A glutamine sits among the leucines and isoleucines of a β-sheet, offering hydrogen bonds on an otherwise greasy patch. It belongs to our target, holo-[acyl-carrier-protein] synthase from the Parcubacteria group, and facing it is a 65-residue minibinder. All structures and outcomes here come from computational assessment of the interface, not from experiments.

Target sequence: MNFDINKLFVGIDLVEVDRFKDIEKQKKFIDNIFSKREINDCRGKNSFEESLAGRFAGKEAVKKTVEESIKFNEIEIINNKNGVPRVNFLNKKMSEKYKSIISISHLKSIAQAICITYKKT

Starting binder: MPRRKPDEVLTRSAEYELKNGGKVSLRLEIERYSEGDYLTARLESKRGDKRLIASMDRWLDELMQ

Predicted starting complex, target first:
């Protein structure tokens, strides 16, 4: 089966890691963006702030690939056992309409993500 | 990874300059075969001597399931 290229969308985003330093002073911001599951997943990493910045860049990239205005907390990004980030739309209508894949990378100061979304209809 | 020649290759690329002097490049490639489409995607950011790459490749049919 071949894809309809007109249903394939790409989004990218770059994020400064410094936005995620001192998260206790930013609790409302962090809680509006990330689920507890995502925060716990990031705490198991060598650099918590870099991991959060990566997930934020991932969510921003996803938001750019869909027609609807969705909230950050309607997107959940969790690494599988191999460390590969997976996108979950927590809104059922969105999860039935779209399939997204992402790649995330980061350094000490910057994180980036690319998202490819297919509109299933 | 496909081993044979695709029937068609679709390529899209874009480059941006950031205000801080950095550069971002995006490359998408879709190889079309009779049994399906294979996606390769690459995002590269550079600023000074720092380089950051995010990439993926996979069969697009697996995404539709």
């Amino acid at each position: 089966m071949n894809f309809d290229i007109n249903k394939l969308f790409v989004g990218i985003d770059l994020v400064e890691v410094d936005r995620f330093k001192d998260i206790e002073k930013q609790k409302k911001f962090i809680d509006n963006i990330f689920s507890k599951r995502e925060i716990n997943d990031c705490r198991g990493k060598n650099s918590f702030e870099e991991s959060l910045a990566g997930r934020f860049a991932g969510k921003e990239a996803v938001k750019k690939t869909v027609e609807e205005s969705i909230k950050f907390n309607e997107i959940e990004i969790i690494n599988n056992k191999n460390g590969v980030p997976r996108v979950n739309f927590l809104n059922k209508k969105m999860s039935e309409k779209y399939k997204s894949i992402i790649s995330i990378s980061h350094l000490k100061s910057i994180a980036q993500a690319i998202c490819i979304t297919y509109k299933k209809t | 990874m496909p081993r044979r020649k695709p029937d068609e290759v679709l390529t899209r690329s874009a480059e941006y300059e950031l205000k801080n002097g950095g550069k971002v490049s995006l490359r998408l490639e879709i190889e079309r075969y009779s049994e399906g489409d294979y996606l390769t995607a690459r995002l590269e950011s550079k600023r000074g001597d720092k380089r950051l790459i995010a990439s993926m490749d996979r069969w697009l049919d697996e995404l539709m399931q």

The glutamine is target Q112. The binder lays four strands across the site, hydrogen bonding through its backbone to target S103, S105 and Q112, while its final helix meets target F3, I101 and Y118. Each trial makes substitutions in the template, meaning the best binder so far.

Trial 1 makes Y33L in the second strand and D61V in the helix, where neither original residue has a lasting target contact. Predicted affinity holds level, and the template stays. The new side chains find no partners either, which probably explains the indifference.

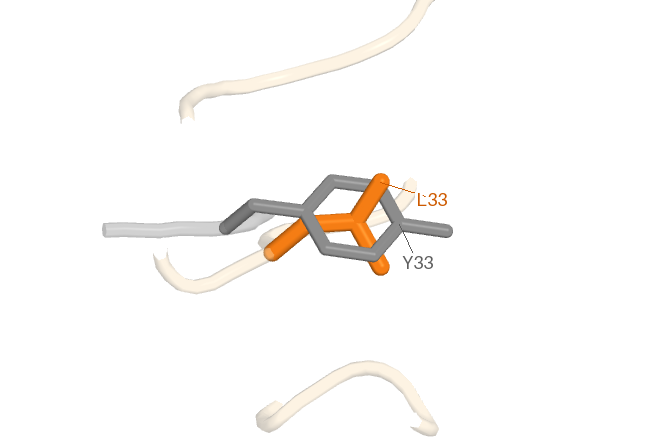
Y33L, with the old side chain gray and the new one orange; target residues, blue in other close-ups, are too distant to draw. Throughout, dashed lines are the polar contacts of just the one model drawn; some don't hold up in repeat predictions, and the text doesn't count them.

Trial 2 combines L28V and L52T. Binder L28 touches target V10, while L52 nestles against target S105, H106, L107, I110 and Q112. The modelled interface deteriorates. V28 still reaches V10, but T52 loses the leucine's contacts, including a backbone hydrogen bond to Q112. Threonine may be too short and polar for that niche.

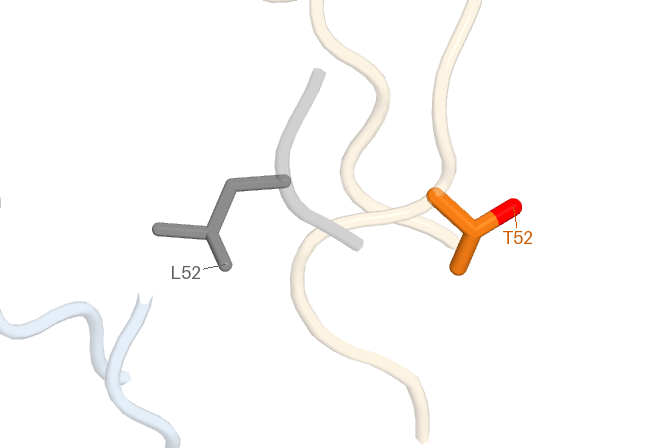
L52T, with the old binder laid onto the new pose and no target residue near enough to draw.

Trial 3 tries V24T and I53V. Binder V24 rests on target L14, and the backbone of I53 bonds to target S105. Predicted affinity rises, and both substitutions enter the template. V53 keeps the bond, while T24 only grazes target I12 and L14, so the contacts do not explain the gain.

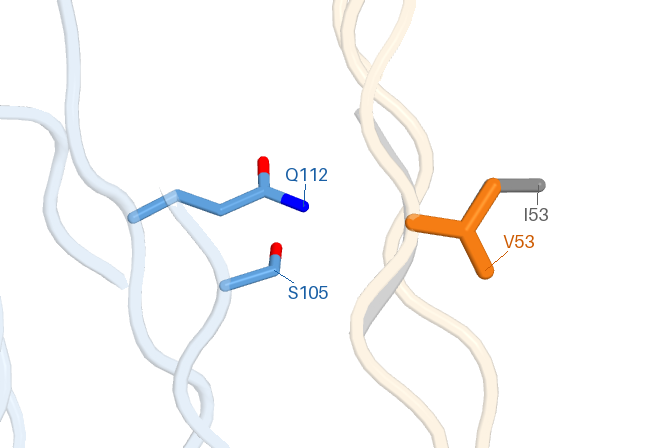
I53V beside target S105 and Q112.

Trial 4 pairs S45T with L63Y. Binder S45 hydrogen bonds to target Q112, and L63 lies against target F3, K99, I101 and Y118. The pair is predicted to be harmless, but is not kept. T45 retains the bond and adds target L14, whereas Y63 holds only I101. A gain and a loss may be cancelling.

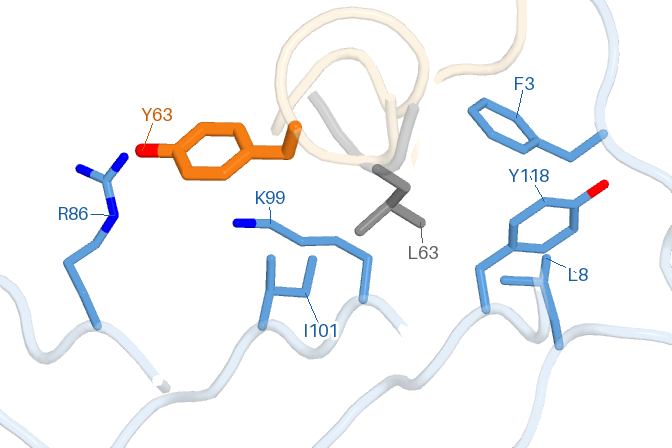
L63Y with target F3, L8, R86, K99, I101 and Y118.

In trial 5, R47Y replaces an arginine that forms a salt bridge with target E16, and L63F alters the same helix leucine. The modelled interface is about as good as before, so the template stands. Y47 meets target I110, and F63 lies along target K99 to I101, I116 and T117. New packing plausibly makes up for the lost charge pair.

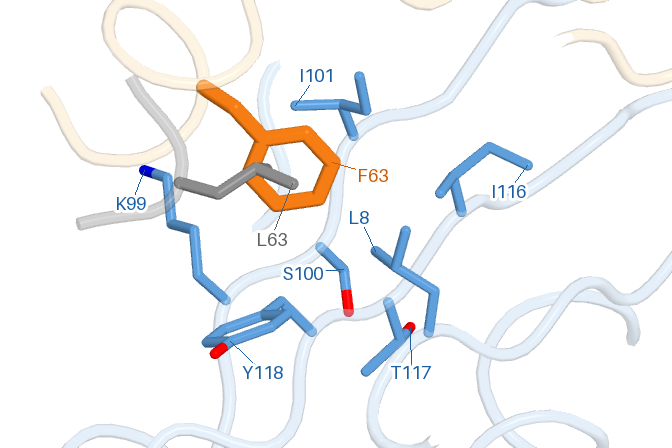
L63F among target L8, K99, S100, I101, I116, T117 and Y118.

Trial 6 makes L43Y and R58A. Binder L43 fits against target I12, Q112, A113 and I114, and R58 leans on target I101. Predicted affinity falls sharply. Y43 retains only I12 and loses the backbone bond to Q112, as does binder L52, while A58 has no lasting contact. The tyrosine may be too bulky, though shortening the arginine could also cost something.

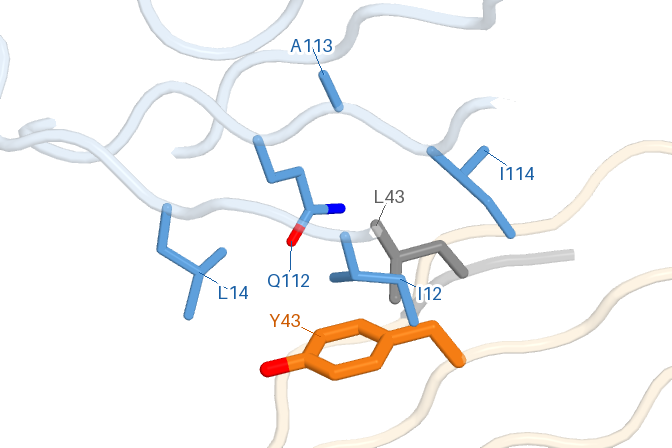
L43Y with target I12, L14, Q112, A113 and I114.

Trial 7 introduces R12Y, at a binder position with no regular partner, and L28M, over target V10. By the model, binding is no more or less likely, and neither is adopted. Y12 stays unengaged, while M28 reaches target I116 as well as V10. This hydrophobic patch seems to accept more than one shape.

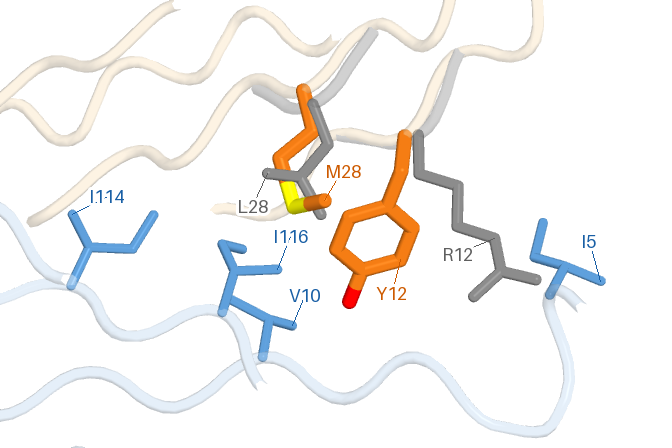
L28M and R12Y with target I5, V10, I114 and I116.

Trial 8 tests S45W and L63P, changing the serine bonded to target Q112 and the leucine beside target I101 and Y118. Together they are predicted to destabilize the complex. W45 touches target L14 and I110 but lacks the hydrogen bond. P63 disengages, and binder M64 loses target F3 and Y118, perhaps because proline distorts the helix.

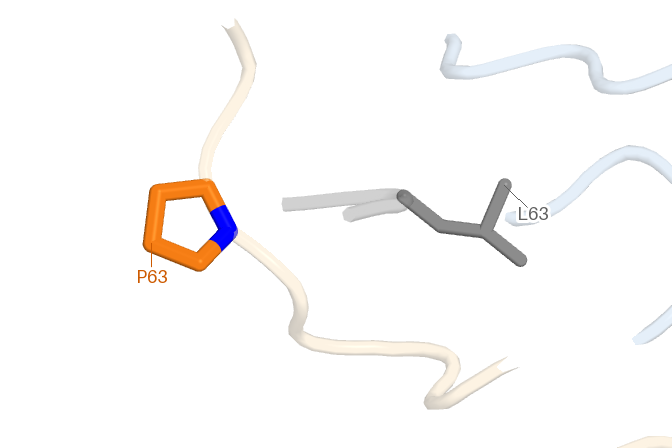
L63P, with the old binder laid onto the new pose and no target residue within drawing distance.

Trial 9 brings Y16P and A54Y. Binder Y16 covers target I12, and A54 sits against target S103 and I104. The variant is far less likely to bind, by the model, which cannot place it reliably on the target. Proline could break the first strand's hydrogen bonding, or tyrosine could crowd the alanine's space, but there are no dependable contacts to judge by.

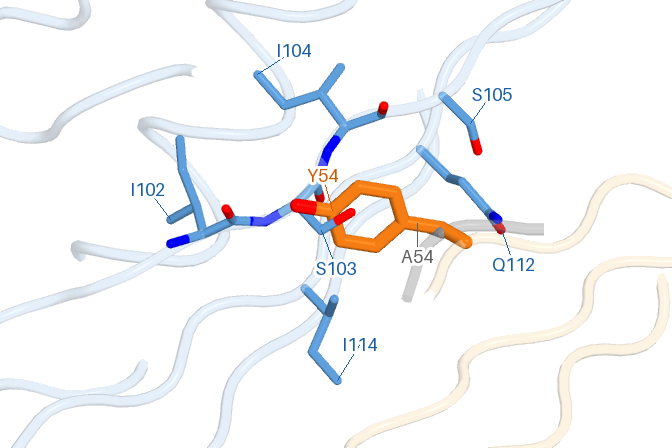
A54Y, laid onto the earlier design's pose, with target I102 to S105, Q112 and I114.

Trial 10 makes S55A and D57E in the fourth strand. The backbone of S55 bonds to target S103, while D57 has no lasting partner. Predicted affinity falls. The binder shifts, A55 merely brushes target I101 and I102, and E57 stays free. Backbone bonds to target S103 and Q112 disappear, though the contacts do not reveal why such modest substitutions move the binder.

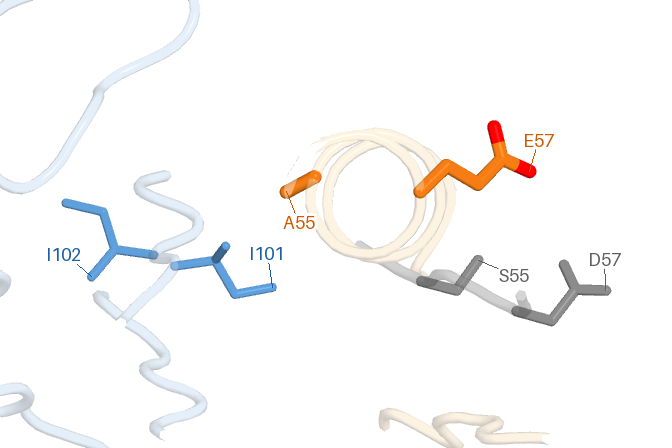
S55A and D57E near target I101 and I102, with the old binder laid onto the new pose.

Trial 11 combines A54Y, facing target S103 and I104, with L63F, facing the patch around target I101. The modelled interface deteriorates badly. Y54 hydrogen bonds to S103 and F63 meets target R86 and I101, but binder L43 loses its bond to target Q112. Since L63F is tolerated in trial 5, crowding at position 54 is the likelier cause.

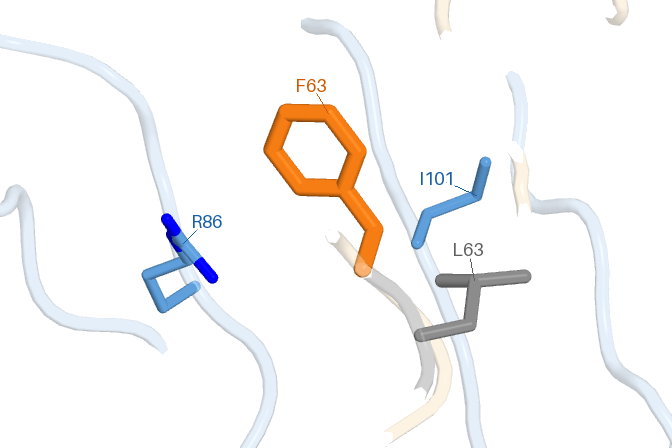
L63F with target R86 and I101, the old binder laid onto the new pose.

Trial 12 tries S55V, at the backbone link to target S103, and E62V, where the glutamate skims target K99. The predicted effect is neutral, leaving the template as it is. V55 preserves the link and V62 makes no lasting contact. A bond made by the backbone apparently does not require serine's hydroxyl.

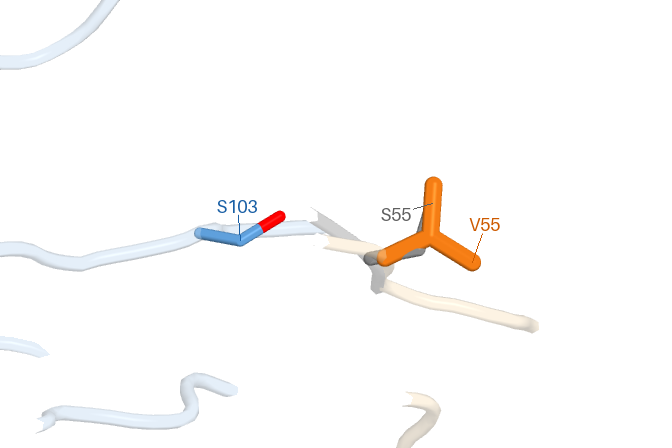
S55V beside target S103.

Trial 13 makes E44K and L63D. Binder E44 only brushes target Q112, whereas L63 contacts target F3, K99, I101 and Y118. This combination is predicted to be harmful. K44 has no partner, and D63 keeps I101 while forming a salt bridge with target R86. That bridge seems a poor exchange for the leucine's packing, especially as binder R58 now sits near the like-charged R86.

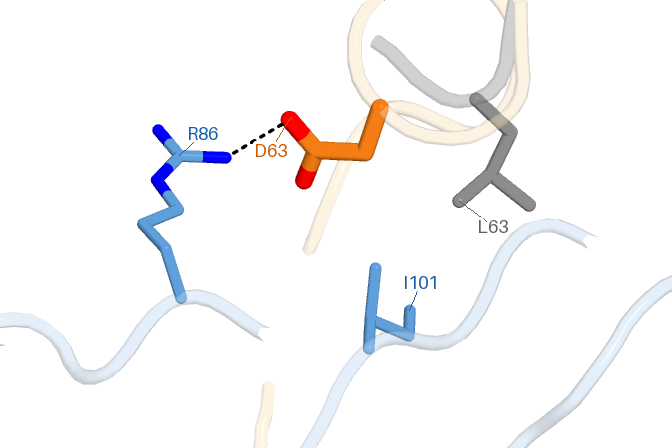
L63D with target R86 and I101, the old binder laid onto the new pose.

Trial 14 applies L28Y, over target V10, and L52K, against target H106, L107, I110 and Q112. There is a steep fall in predicted affinity. Y28 still touches V10, and K52 keeps its backbone bond but no longer packs against I110 or Q112. Charge in a leucine's niche or excess bulk at position 28 could be responsible.

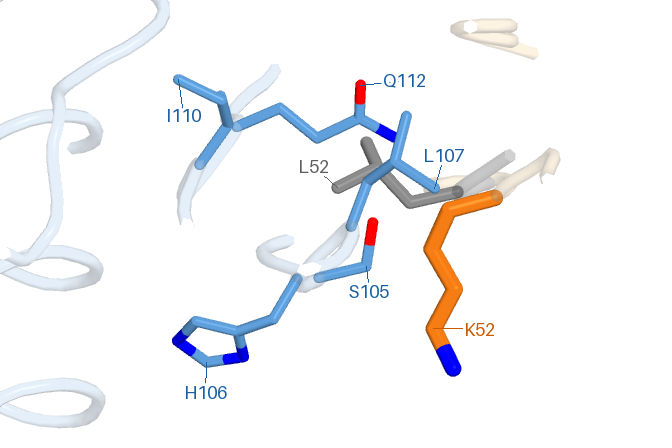
L52K with target S105, H106, L107, I110 and Q112.

Trial 15 changes the helix with D61A and L63K. Binder D61 grazes target M1 and F3, while L63 spans target F3, K99, I101 and Y118. The pair is predicted to destabilize the complex severely. A61 still grazes F3, but K63 lets go. Lysine probably suits neither the hydrophobic surface nor the positive charge of K99.

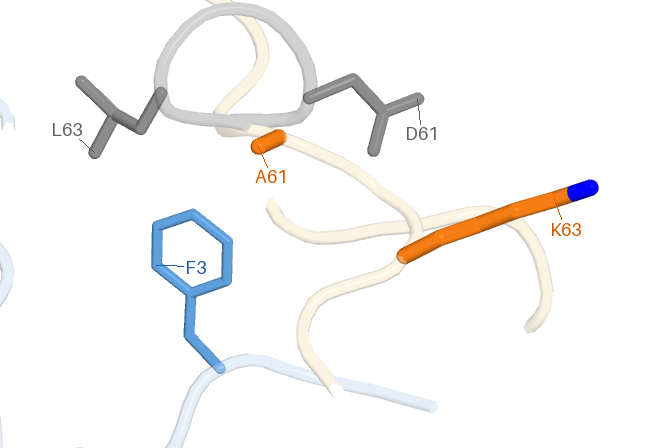
L63K and D61A near target F3, with the old binder laid onto the new pose.

Trial 16 makes L43Q, amid target I12 and Q112 to I114, and R47N, at the salt bridge to target E16. By the model, binding becomes much less likely. Q43 hydrogen bonds to the backbone of target D13, A113 and I114, and N47 trades the bridge for target I110. The new polar bonds may not repay the lost packing and the cost of burying an amide.

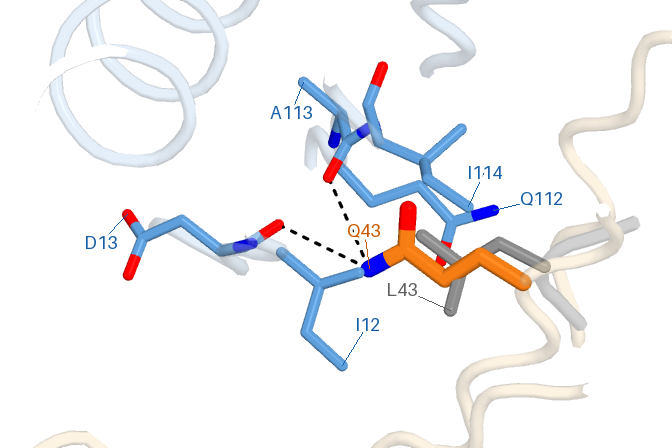
L43Q with target I12, D13, Q112, A113 and I114.

Trial 17 makes S45T alone, at the serine bonded to target Q112. The modelled interface improves, and T45 joins the template. Threonine keeps the hydrogen bond and also touches target L14, presumably through its extra methyl group. This suggests that L63Y masks the benefit in trial 4.

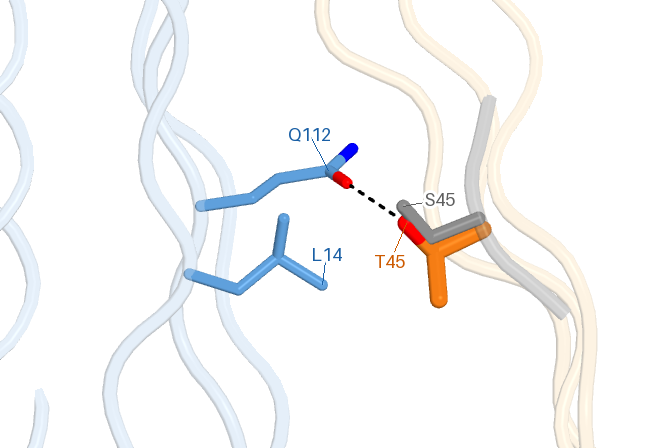
S45T with target L14 and Q112.

Trial 18 pairs L28V, over target V10, with R47I, at the bridge to target E16. They are predicted to stabilize the complex, and both are kept. V28 touches target V10 and I116, while I47 exchanges the bridge for target I110. Both β-branched residues suit strands and hydrophobic neighbors, which may explain the gain, though their shares cannot be separated.

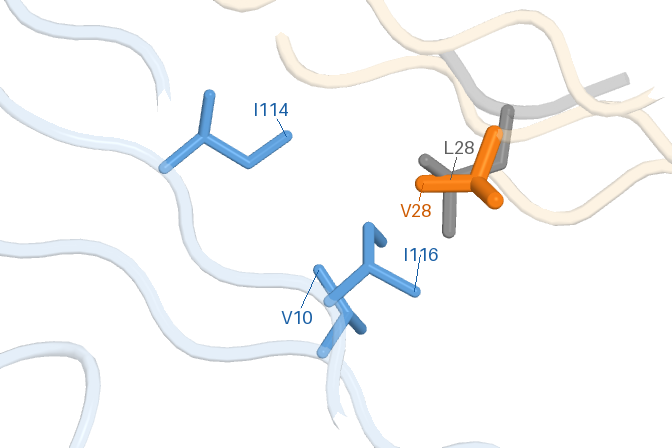
L28V with target V10, I114 and I116.

Trial 19 tests A41F and T45I. Binder A41 lightly touches target I114 and I116, and T45 engages target L14 and Q112. Predicted affinity drops steeply, and no trustworthy binding arrangement emerges. Phenylalanine may overfill the space, and isoleucine lacks threonine's hydroxyl, but neither explanation can be checked against contacts.

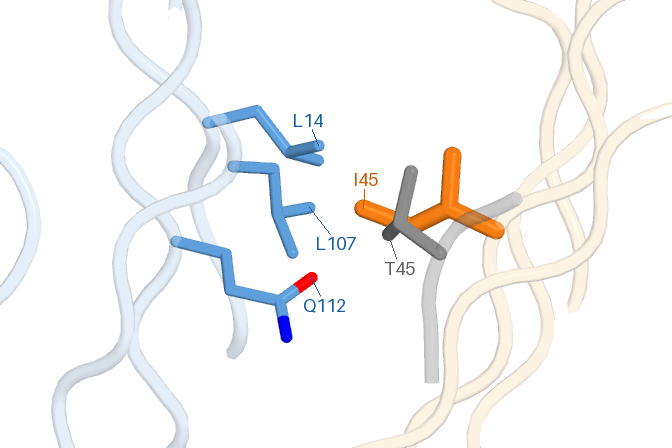
T45I with target L14, L107 and Q112.

The best design is the template from trial 18, carrying V24T, L28V, S45T, R47I and I53V. Its modelled interface is confidently placed and far better than the starting one.

Final binder: MPRRKPDEVLTRSAEYELKNGGKTSLRVEIERYSEGDYLTARLETKIGDKRLVASMDRWLDELMQ

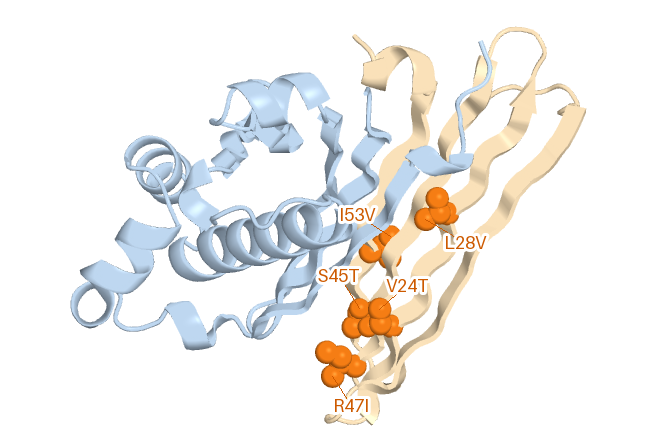
The final complex, with the target pale blue, the binder pale orange and side chains that differ from the start as orange spheres.

For this target, the predictions favor well-fitted aliphatic side chains around backbone hydrogen bonds to target S103, S105 and Q112. Leucine is the preferred residue among those tried at binder position 43, against target I12 and I114, and at 52, against target L107 and Q112. Binder M56, never varied, covers target I101 to S103, I114 and I116. Position 63 appears to need a hydrophobic side chain for the surface around target I101, with leucine sufficient and aromatics tolerated in some pairings.

The clearest single preference is threonine at binder position 45, which serves both target Q112 and L14. Valine at 28 with isoleucine at 47 is also favored, as is threonine at 24 with valine at 53. The cautions all come from paired substitutions: the predictions argue against large rings at binder positions 41, 43 and 54, polar or charged replacements for the leucines at 43 and 52, charge at 63, and proline in the contacting strands or helix. They do not favor giving up those leucines' packing for a new hydrogen bond or salt bridge.